User: The target is an SCP-2 sterol transfer family protein from Gammaproteobacteria, and the binder is an 87-residue minibinder.

Target sequence: MNGIEECRFAGNGSRQESAPLLEIFSEAWMLEYARLWNAEEAMVRELTRQRFNAVVGYGFPDAPAPKSMLVVVRGVVENAGRYDGRELDWDLRAAPMDWVKWLDQGFDLSNLLIAVGSDRLQVRKGDHRRILRKPPLVAALLRAFALMRDAQRACAGRESMVKFRRRD

Starting design: MSEEDKDPELFKEFIREVEKAVGPFVDRNEKKNKKKGKKVSKKQKEAYEKILNFFKEGKYDEELLNELSKIADPEDYKAAKKFLGYD

Folding the sequences together gives this model.
């Protein structure tokens, strides 16, 4: 049960085995996350009912911009990949080690509450308190955060296959 | 109930997440009280139930903070207060 090798080593453009955090929020990671998001029918249906529209950036505190973005239109991801400079509704930043820890342990409400309240997960743009007042929206978005772990694990599987083939 | 049947797993997950967010505060207090020979008070159990209902209803006002202060340790309370926008 050693899942930390998979997405840690999924170097997108470099295939570098020594850069375990490069895969998180990579183009491939974001495409898999978008696929998983759109496949969660109950979650998407609720987000559609809530008219959830957002451009969400994900990244790290030391970078001037997020690494990646997700474009959600009425609950459905319509674009995902590298941040292209467009206006964000949400800008989420945390240290790479914190992202890895939360994805390994599972993103749940208690972790989010403490992480945001302690500023380890920085909400640089967005009003999470407004979301909290709508329990069905909270439920759907907690599921969306949980899917990040699934994306990480799926990318880890592909990284293992890429590393294996690179050895030839 | 048929409308709620559209999202039964999602709502069950939300309820579990709310219980997970609040439950550790209660469990820690129960363990402390047992060590000191104290029983968890009826008021602490009532606070837990009120907190659960506040989260389920999306009501995040000063009444929630008051109930949290009865059961959460100081560090968790400070983080929760900031998360909710009261500091």

How does this design sit on the target?

Advisor: It lies against a mostly helical surface, chiefly through its first and fourth helices. In helix 1, binder Leu10 and Phe14 settle around target Ala139, while binder Glu13 and Lys20 form salt bridges with target Arg143 and Asp108. In helix 4, binder Phe83 nestles among target Leu113, Val116, His128 and Leu132. Every structure and binding outcome here is a computed prediction, not a measurement.

User: In the first round, is binder lysine 20 to asparagine affinity-enhancing, affinity-reducing or neutral?

Advisor: It is predicted to be neutral, so the starting design stays. The shorter, uncharged Asn20 only grazes target Asp108, giving up the salt bridge, and the one between binder Glu13 and target Arg143 also disappears. These charge pairs apparently contribute little.

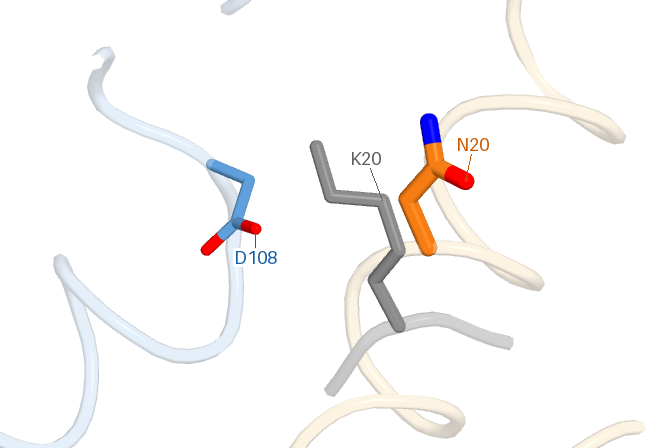
Lysine 20 to asparagine beside target Asp108, with the old side chain gray, the new one orange and the target's residues blue. These views use one predicted model apiece and draw its polar contacts as dashes; the text follows the consensus of the predictions, so the two can differ.

User: Does alanine 79 to serine compromise binding?

Advisor: No, it matches the starting design in predicted binding and is not kept. In helix 4, Ser79 rests against target Ile114 and Gly117 just as alanine does, so the added hydroxyl seems to offer nothing.

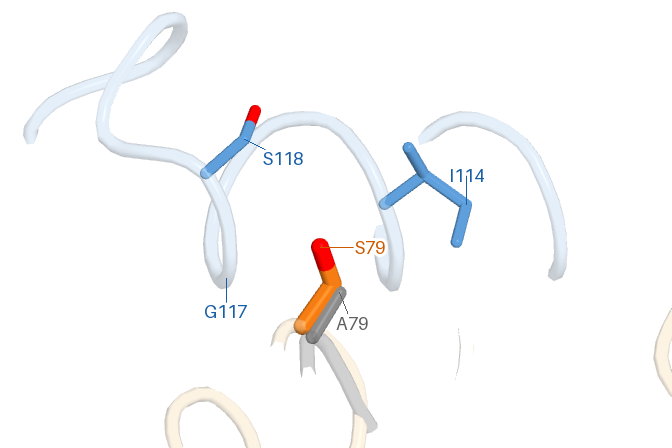
Alanine 79 to serine, with target Ile114, Gly117 and Ser118.

User: Is glutamate 30 to asparagine likely to make the binder stickier?

Advisor: Yes, it is predicted to be stickier, and it becomes the best design so far. Neither residue at this helix 1 position has a lasting contact with the target, and binder Tyr60 loses its hydrogen bond to the backbone of target Leu132. The contacts do not explain the gain.

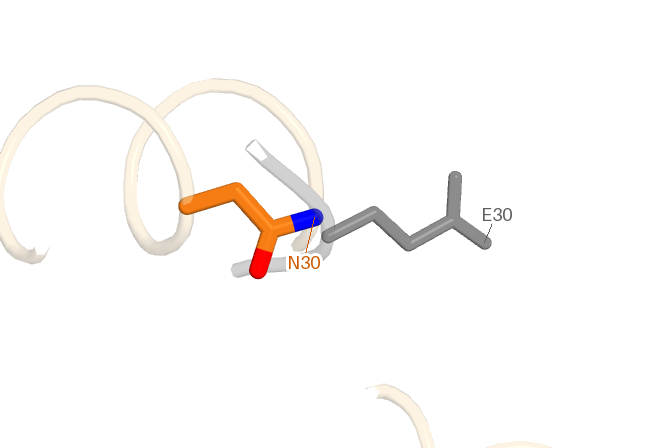
Glutamate 30 to asparagine, with the old binder overlaid on the new pose and no target residue near enough to draw.

User: With Asn30 carried forward, consider phenylalanine 14 to leucine. Does it raise, lower or preserve binding?

Advisor: It lowers predicted binding, so Phe14 stays. The ring reaches from helix 1 across target Pro135, Val138 and Ala139, whereas leucine misses Val138. Binder Tyr60 regains its hydrogen bond, but binder Leu84 loses a backbone hydrogen bond to target Arg129. The smaller side chain probably covers this nonpolar patch less well.

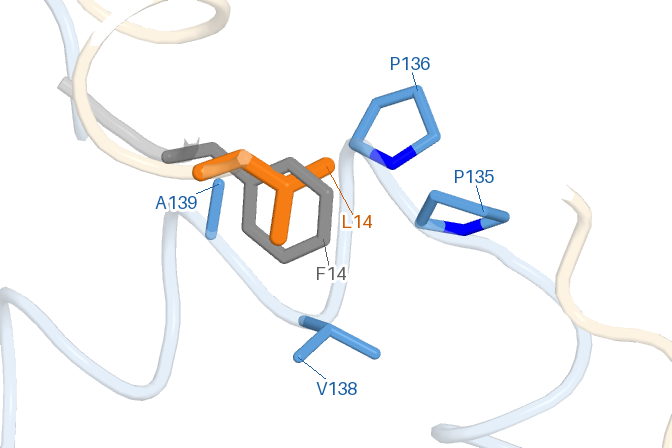
Phenylalanine 14 to leucine, with target Pro135, Pro136, Val138 and Ala139.

User: The next round combines phenylalanine 14 to valine, lysine 56 to leucine and phenylalanine 83 to serine. Is that a gain, a loss or neutral?

Advisor: A large predicted loss, and all three are dropped. Beforehand, binder Phe14 covers the patch around target Val138, binder Lys56 in helix 2 brushes target Pro135, and binder Phe83 sits among target Leu112, Leu113, Val116, His128 and Leu132. The variant cannot be placed reliably on the target. Removing both aromatic rings is a plausible cause, but no single mutation can be blamed.

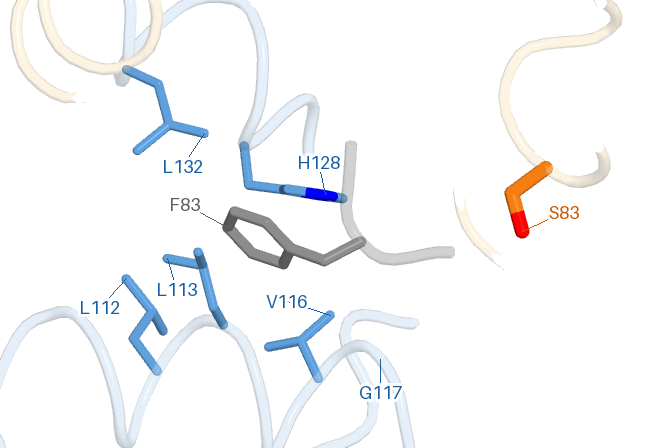
Phenylalanine 83 to serine, overlaid on the earlier pose, with target Leu112, Leu113, Val116, Gly117, His128 and Leu132.

User: Does tyrosine 60 to phenylalanine compromise binding relative to the best design so far?

Advisor: No, predicted binding is about equal, and Tyr60 stays. Either ring at this loop position leans on target Leu132. The tyrosine makes no hydrogen bond to that residue in the current design, which may be why its hydroxyl is dispensable.

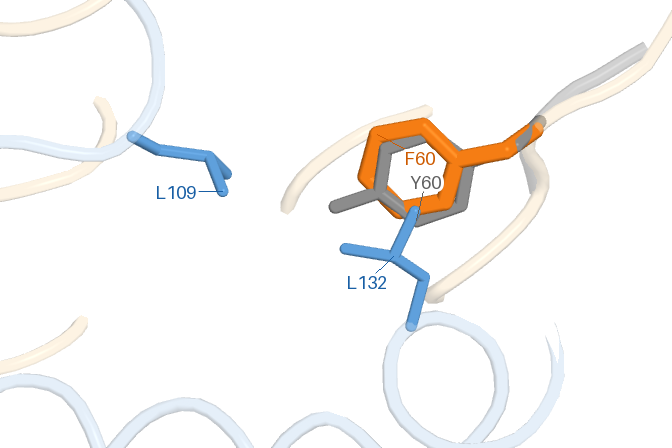
Tyrosine 60 to phenylalanine, with target Leu109 and Leu132.

User: Is aspartate 7 to proline likely to make the binder stickier?

Advisor: No, it is expected to be less sticky and is set aside. Binder Asp7, in the loop before helix 1, forms a salt bridge with target Arg45, despite lying near the like-charged target Glu46. Proline holds no steady contact. Elsewhere, binder Glu17 and Tyr60 gain hydrogen bonds to the target backbone at Leu109 and Leu132, while binder Leu84 loses its bond to target Arg129. The missing salt bridge may account for the decline, as may proline's constraint on the loop.

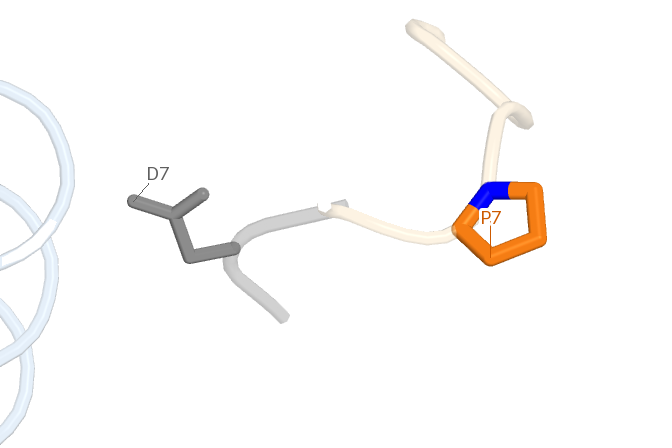
Aspartate 7 to proline, with the old binder overlaid on the new pose and no target residue near enough to draw.

User: Consider glycine 85 to arginine. Does it raise, lower or preserve binding?

Advisor: It lowers computed binding, so Gly85 stays. Either residue, in the loop after helix 4, only skims target Arg129. Binder Tyr60 recovers its hydrogen bond, but binder Leu10 loses contact with target Ala139. A positive charge near Arg129 may be unwelcome, or the loop may need glycine's flexibility.

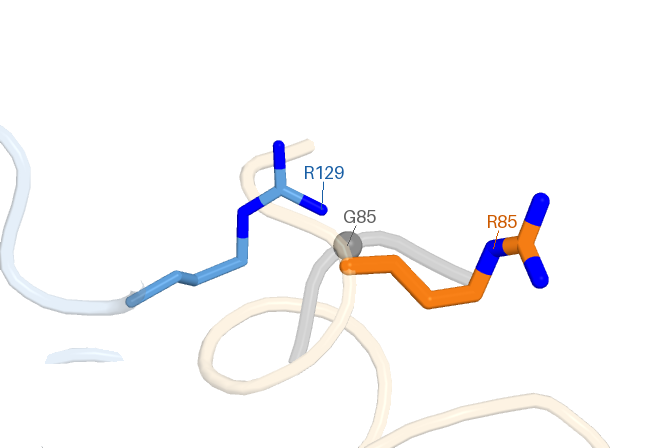
Glycine 85 to arginine, with target Arg129.

User: Would you label lysine 82 to tyrosine a gain, a loss or neutral?

Advisor: A large loss in predicted binding, and it is discarded. Binder Lys82 in helix 4 lies against target Gly117, while the tyrosine variant finds no dependable pose. A rigid ring may fit poorly where a flexible chain does, and lysine's charge may suit the nearby target Asp119, but the contacts leave the cause open.

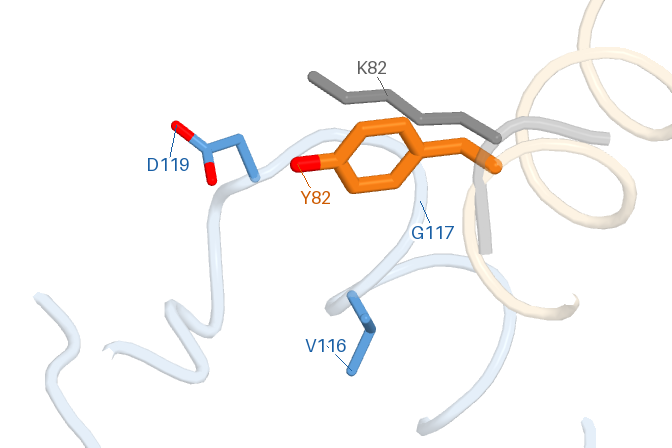
Lysine 82 to tyrosine, with target Val116, Gly117 and Asp119.

User: How would you classify aspartate 5 to threonine, glutamate 57 to isoleucine and phenylalanine 83 to asparagine together?

Advisor: Strongly affinity-reducing in the prediction, so none is kept. Binder Asp5, in the opening loop, and Glu57, in helix 2, start with only glancing contacts to target Arg49 and Pro135 respectively. Binder Phe83 packs extensively around target Leu113 and Leu132. The variant's placement is uncertain. A small polar residue at 83 is again the natural suspect, though its effect is not isolated.

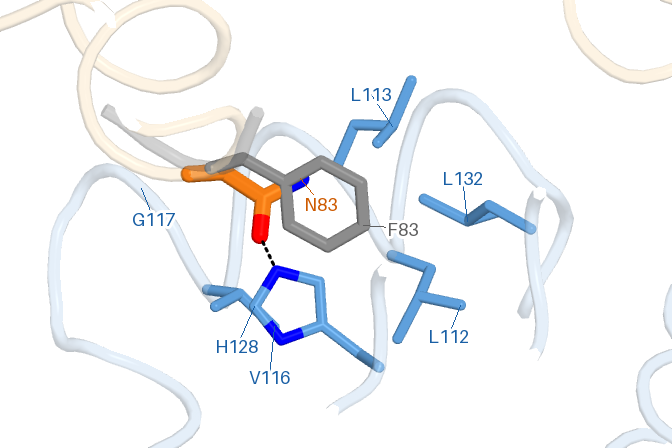
Phenylalanine 83 to asparagine, with target Leu112, Leu113, Val116, Gly117, His128 and Leu132.

User: Does leucine 84 to arginine compromise binding?

Advisor: Yes, it severely compromises predicted binding, and Leu84 stays. This helix 4 residue bonds to target Arg129 through its backbone, which arginine could also do in principle, yet no credible bound arrangement emerges. Perhaps leucine supports the binder's own fold, or the new charge repels Arg129.

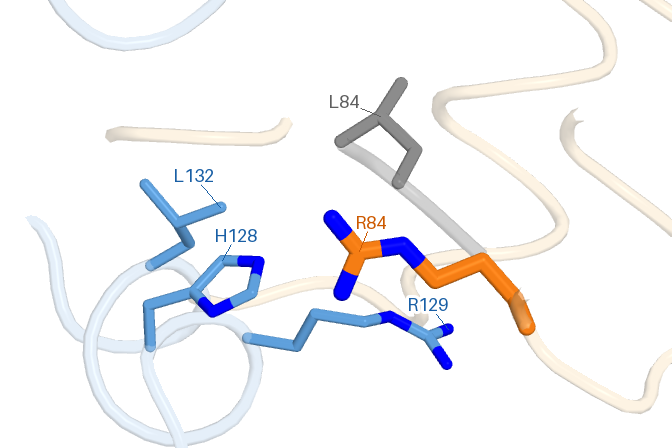
Leucine 84 to arginine, overlaid on the earlier pose, with target His128, Arg129 and Leu132.

User: Is alanine 79 to isoleucine likely to make the binder stickier?

Advisor: Yes, it is predicted to be much stickier, and Ile79 joins Asn30 in the best design so far. Alanine touches target Ile114 and Gly117, while isoleucine touches Leu113 and Gly117. Elsewhere, binder Lys6 and Phe11 now meet target Pro136 and Pro135, and binder Glu17 hydrogen-bonds to the backbone of target Leu109. Binder Phe83 stops packing against target His128, and binder Leu84 loses its bond to target Arg129. Since serine makes no difference here, added nonpolar bulk probably helps, perhaps by reseating the whole binder.

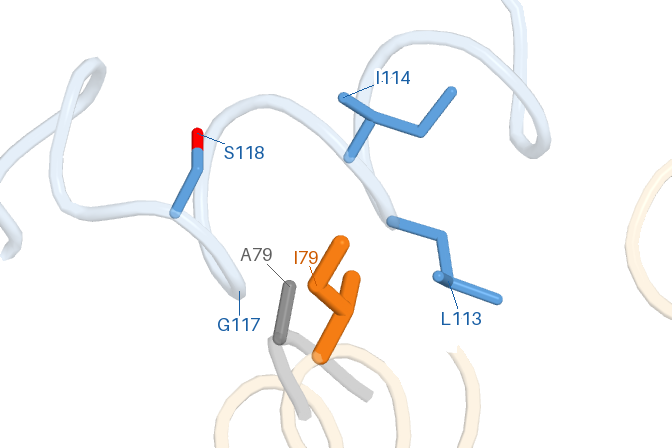
Alanine 79 to isoleucine, with target Leu113, Ile114, Gly117 and Ser118.

User: Consider isoleucine 79 to leucine. Does it raise, lower or preserve binding?

Advisor: It preserves modelled binding, and Ile79 stays. Leucine keeps target Gly117 but trades Leu113 for Ser118, and binder Phe11 slips off target Pro135. This suggests that a sizeable aliphatic side chain matters more than either lost contact.

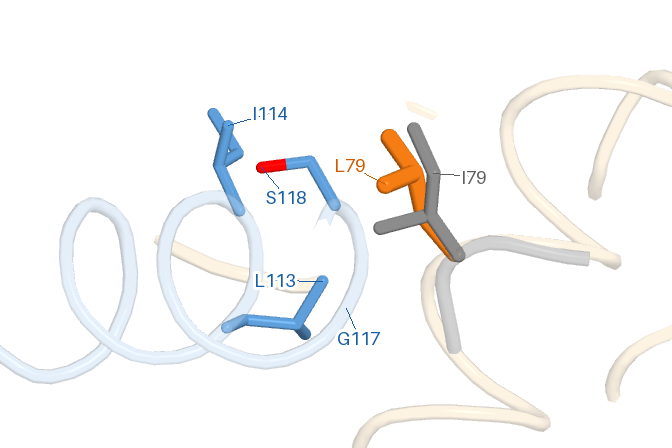
Isoleucine 79 to leucine, with target Leu113, Ile114, Gly117 and Ser118.

User: Take tyrosine 60 to phenylalanine, isoleucine 79 to arginine and leucine 84 to alanine together. Gain, loss or neutral?

Advisor: A large predicted loss, and none carries forward. In the best design so far, binder Tyr60 lies against target Leu132 and Arg133 and again hydrogen-bonds to the Leu132 backbone. Binder Ile79 meets target Leu113 and Gly117, and binder Leu84 lightly touches target His128, Arg129 and Leu132. The variant has no trustworthy pose to compare. A charge at 79 or lost bulk at 84 could be responsible, and so could the missing hydroxyl, since its earlier neutral result comes from a design lacking that bond.

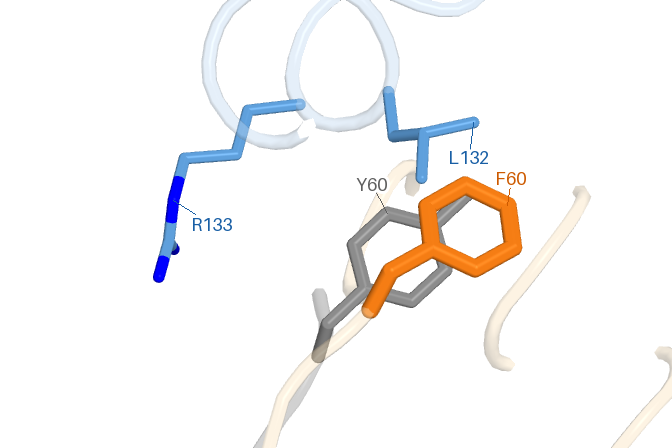
Tyrosine 60 to phenylalanine, overlaid on the earlier pose, with target Leu132 and Arg133.

User: How would you classify phenylalanine 14 to tyrosine, glutamate 17 to glutamine and aspartate 73 to serine together?

Advisor: Affinity-enhancing by prediction, and all three are kept. Binder Tyr14 retains target Pro135, Val138 and Ala139 and adds Leu142. Also in helix 1, Gln17 keeps glutamate's packing and hydrogen bond with target Leu109, and touches target Asp108 instead of Leu142. Binder position 73, in a loop, has no stable contact either way, and binder Glu13 loses its salt bridge to target Arg143. Wider ring coverage and the removal of a negative charge near Asp108 could both help, but the credit cannot be divided.

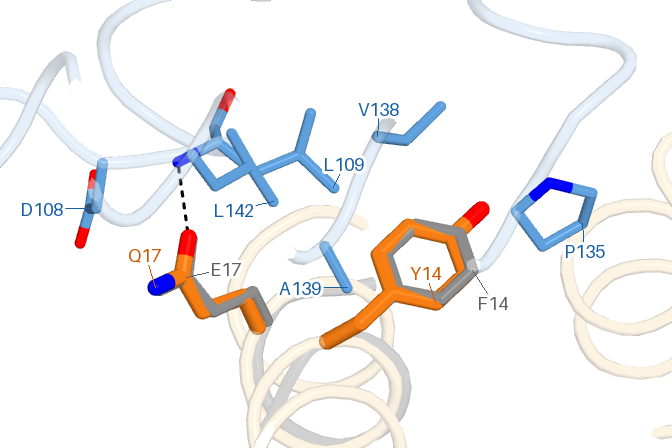
Phenylalanine 14 to tyrosine and glutamate 17 to glutamine, with target Asp108, Leu109, Pro135, Val138, Ala139 and Leu142.

User: Which design is best overall?

Advisor: The one carrying Tyr14, Gln17, Asn30, Ser73 and Ile79. It is predicted to bind far better than the start, with a confidently modelled interface.

Final design: MSEEDKDPELFKEYIRQVEKAVGPFVDRNNKKNKKKGKKVSKKQKEAYEKILNFFKEGKYDEELLNELSKIASPEDYKIAKKFLGYD

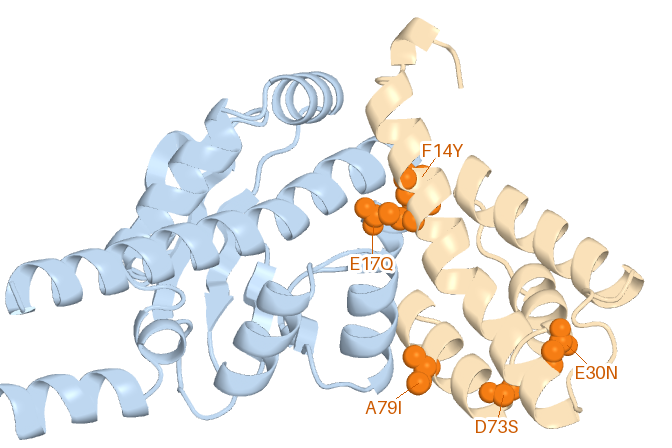
The whole final complex, with the target pale blue, the binder pale orange and side chains that differ from the start as orange spheres.

User: What does this target want from a binder?

Advisor: The predictions favor nonpolar coverage of two areas. Around target Leu113, Gly117 and Leu132, they favor isoleucine or leucine at binder position 79 and, judging from contacts and combined mutations, phenylalanine at 83. Over target Pro135, Val138 and Ala139, they favor an aromatic ring at binder position 14.

Around these areas, they favor binder Asp7 facing target Arg45, and keeping binder Lys82, Leu84 and Gly85. Binder Gln17 beside target Asp108 is supported only as part of a combination, and binder Asn30 helps for no evident reason. The salt bridges from binder Glu13 and Lys20 appear expendable.

In the binder, the predictions argue against proline at 7, leucine at 14, tyrosine at 82 and arginine at 84 or 85. Less directly, they also warn against arginine at 79 and small polar residues at 83.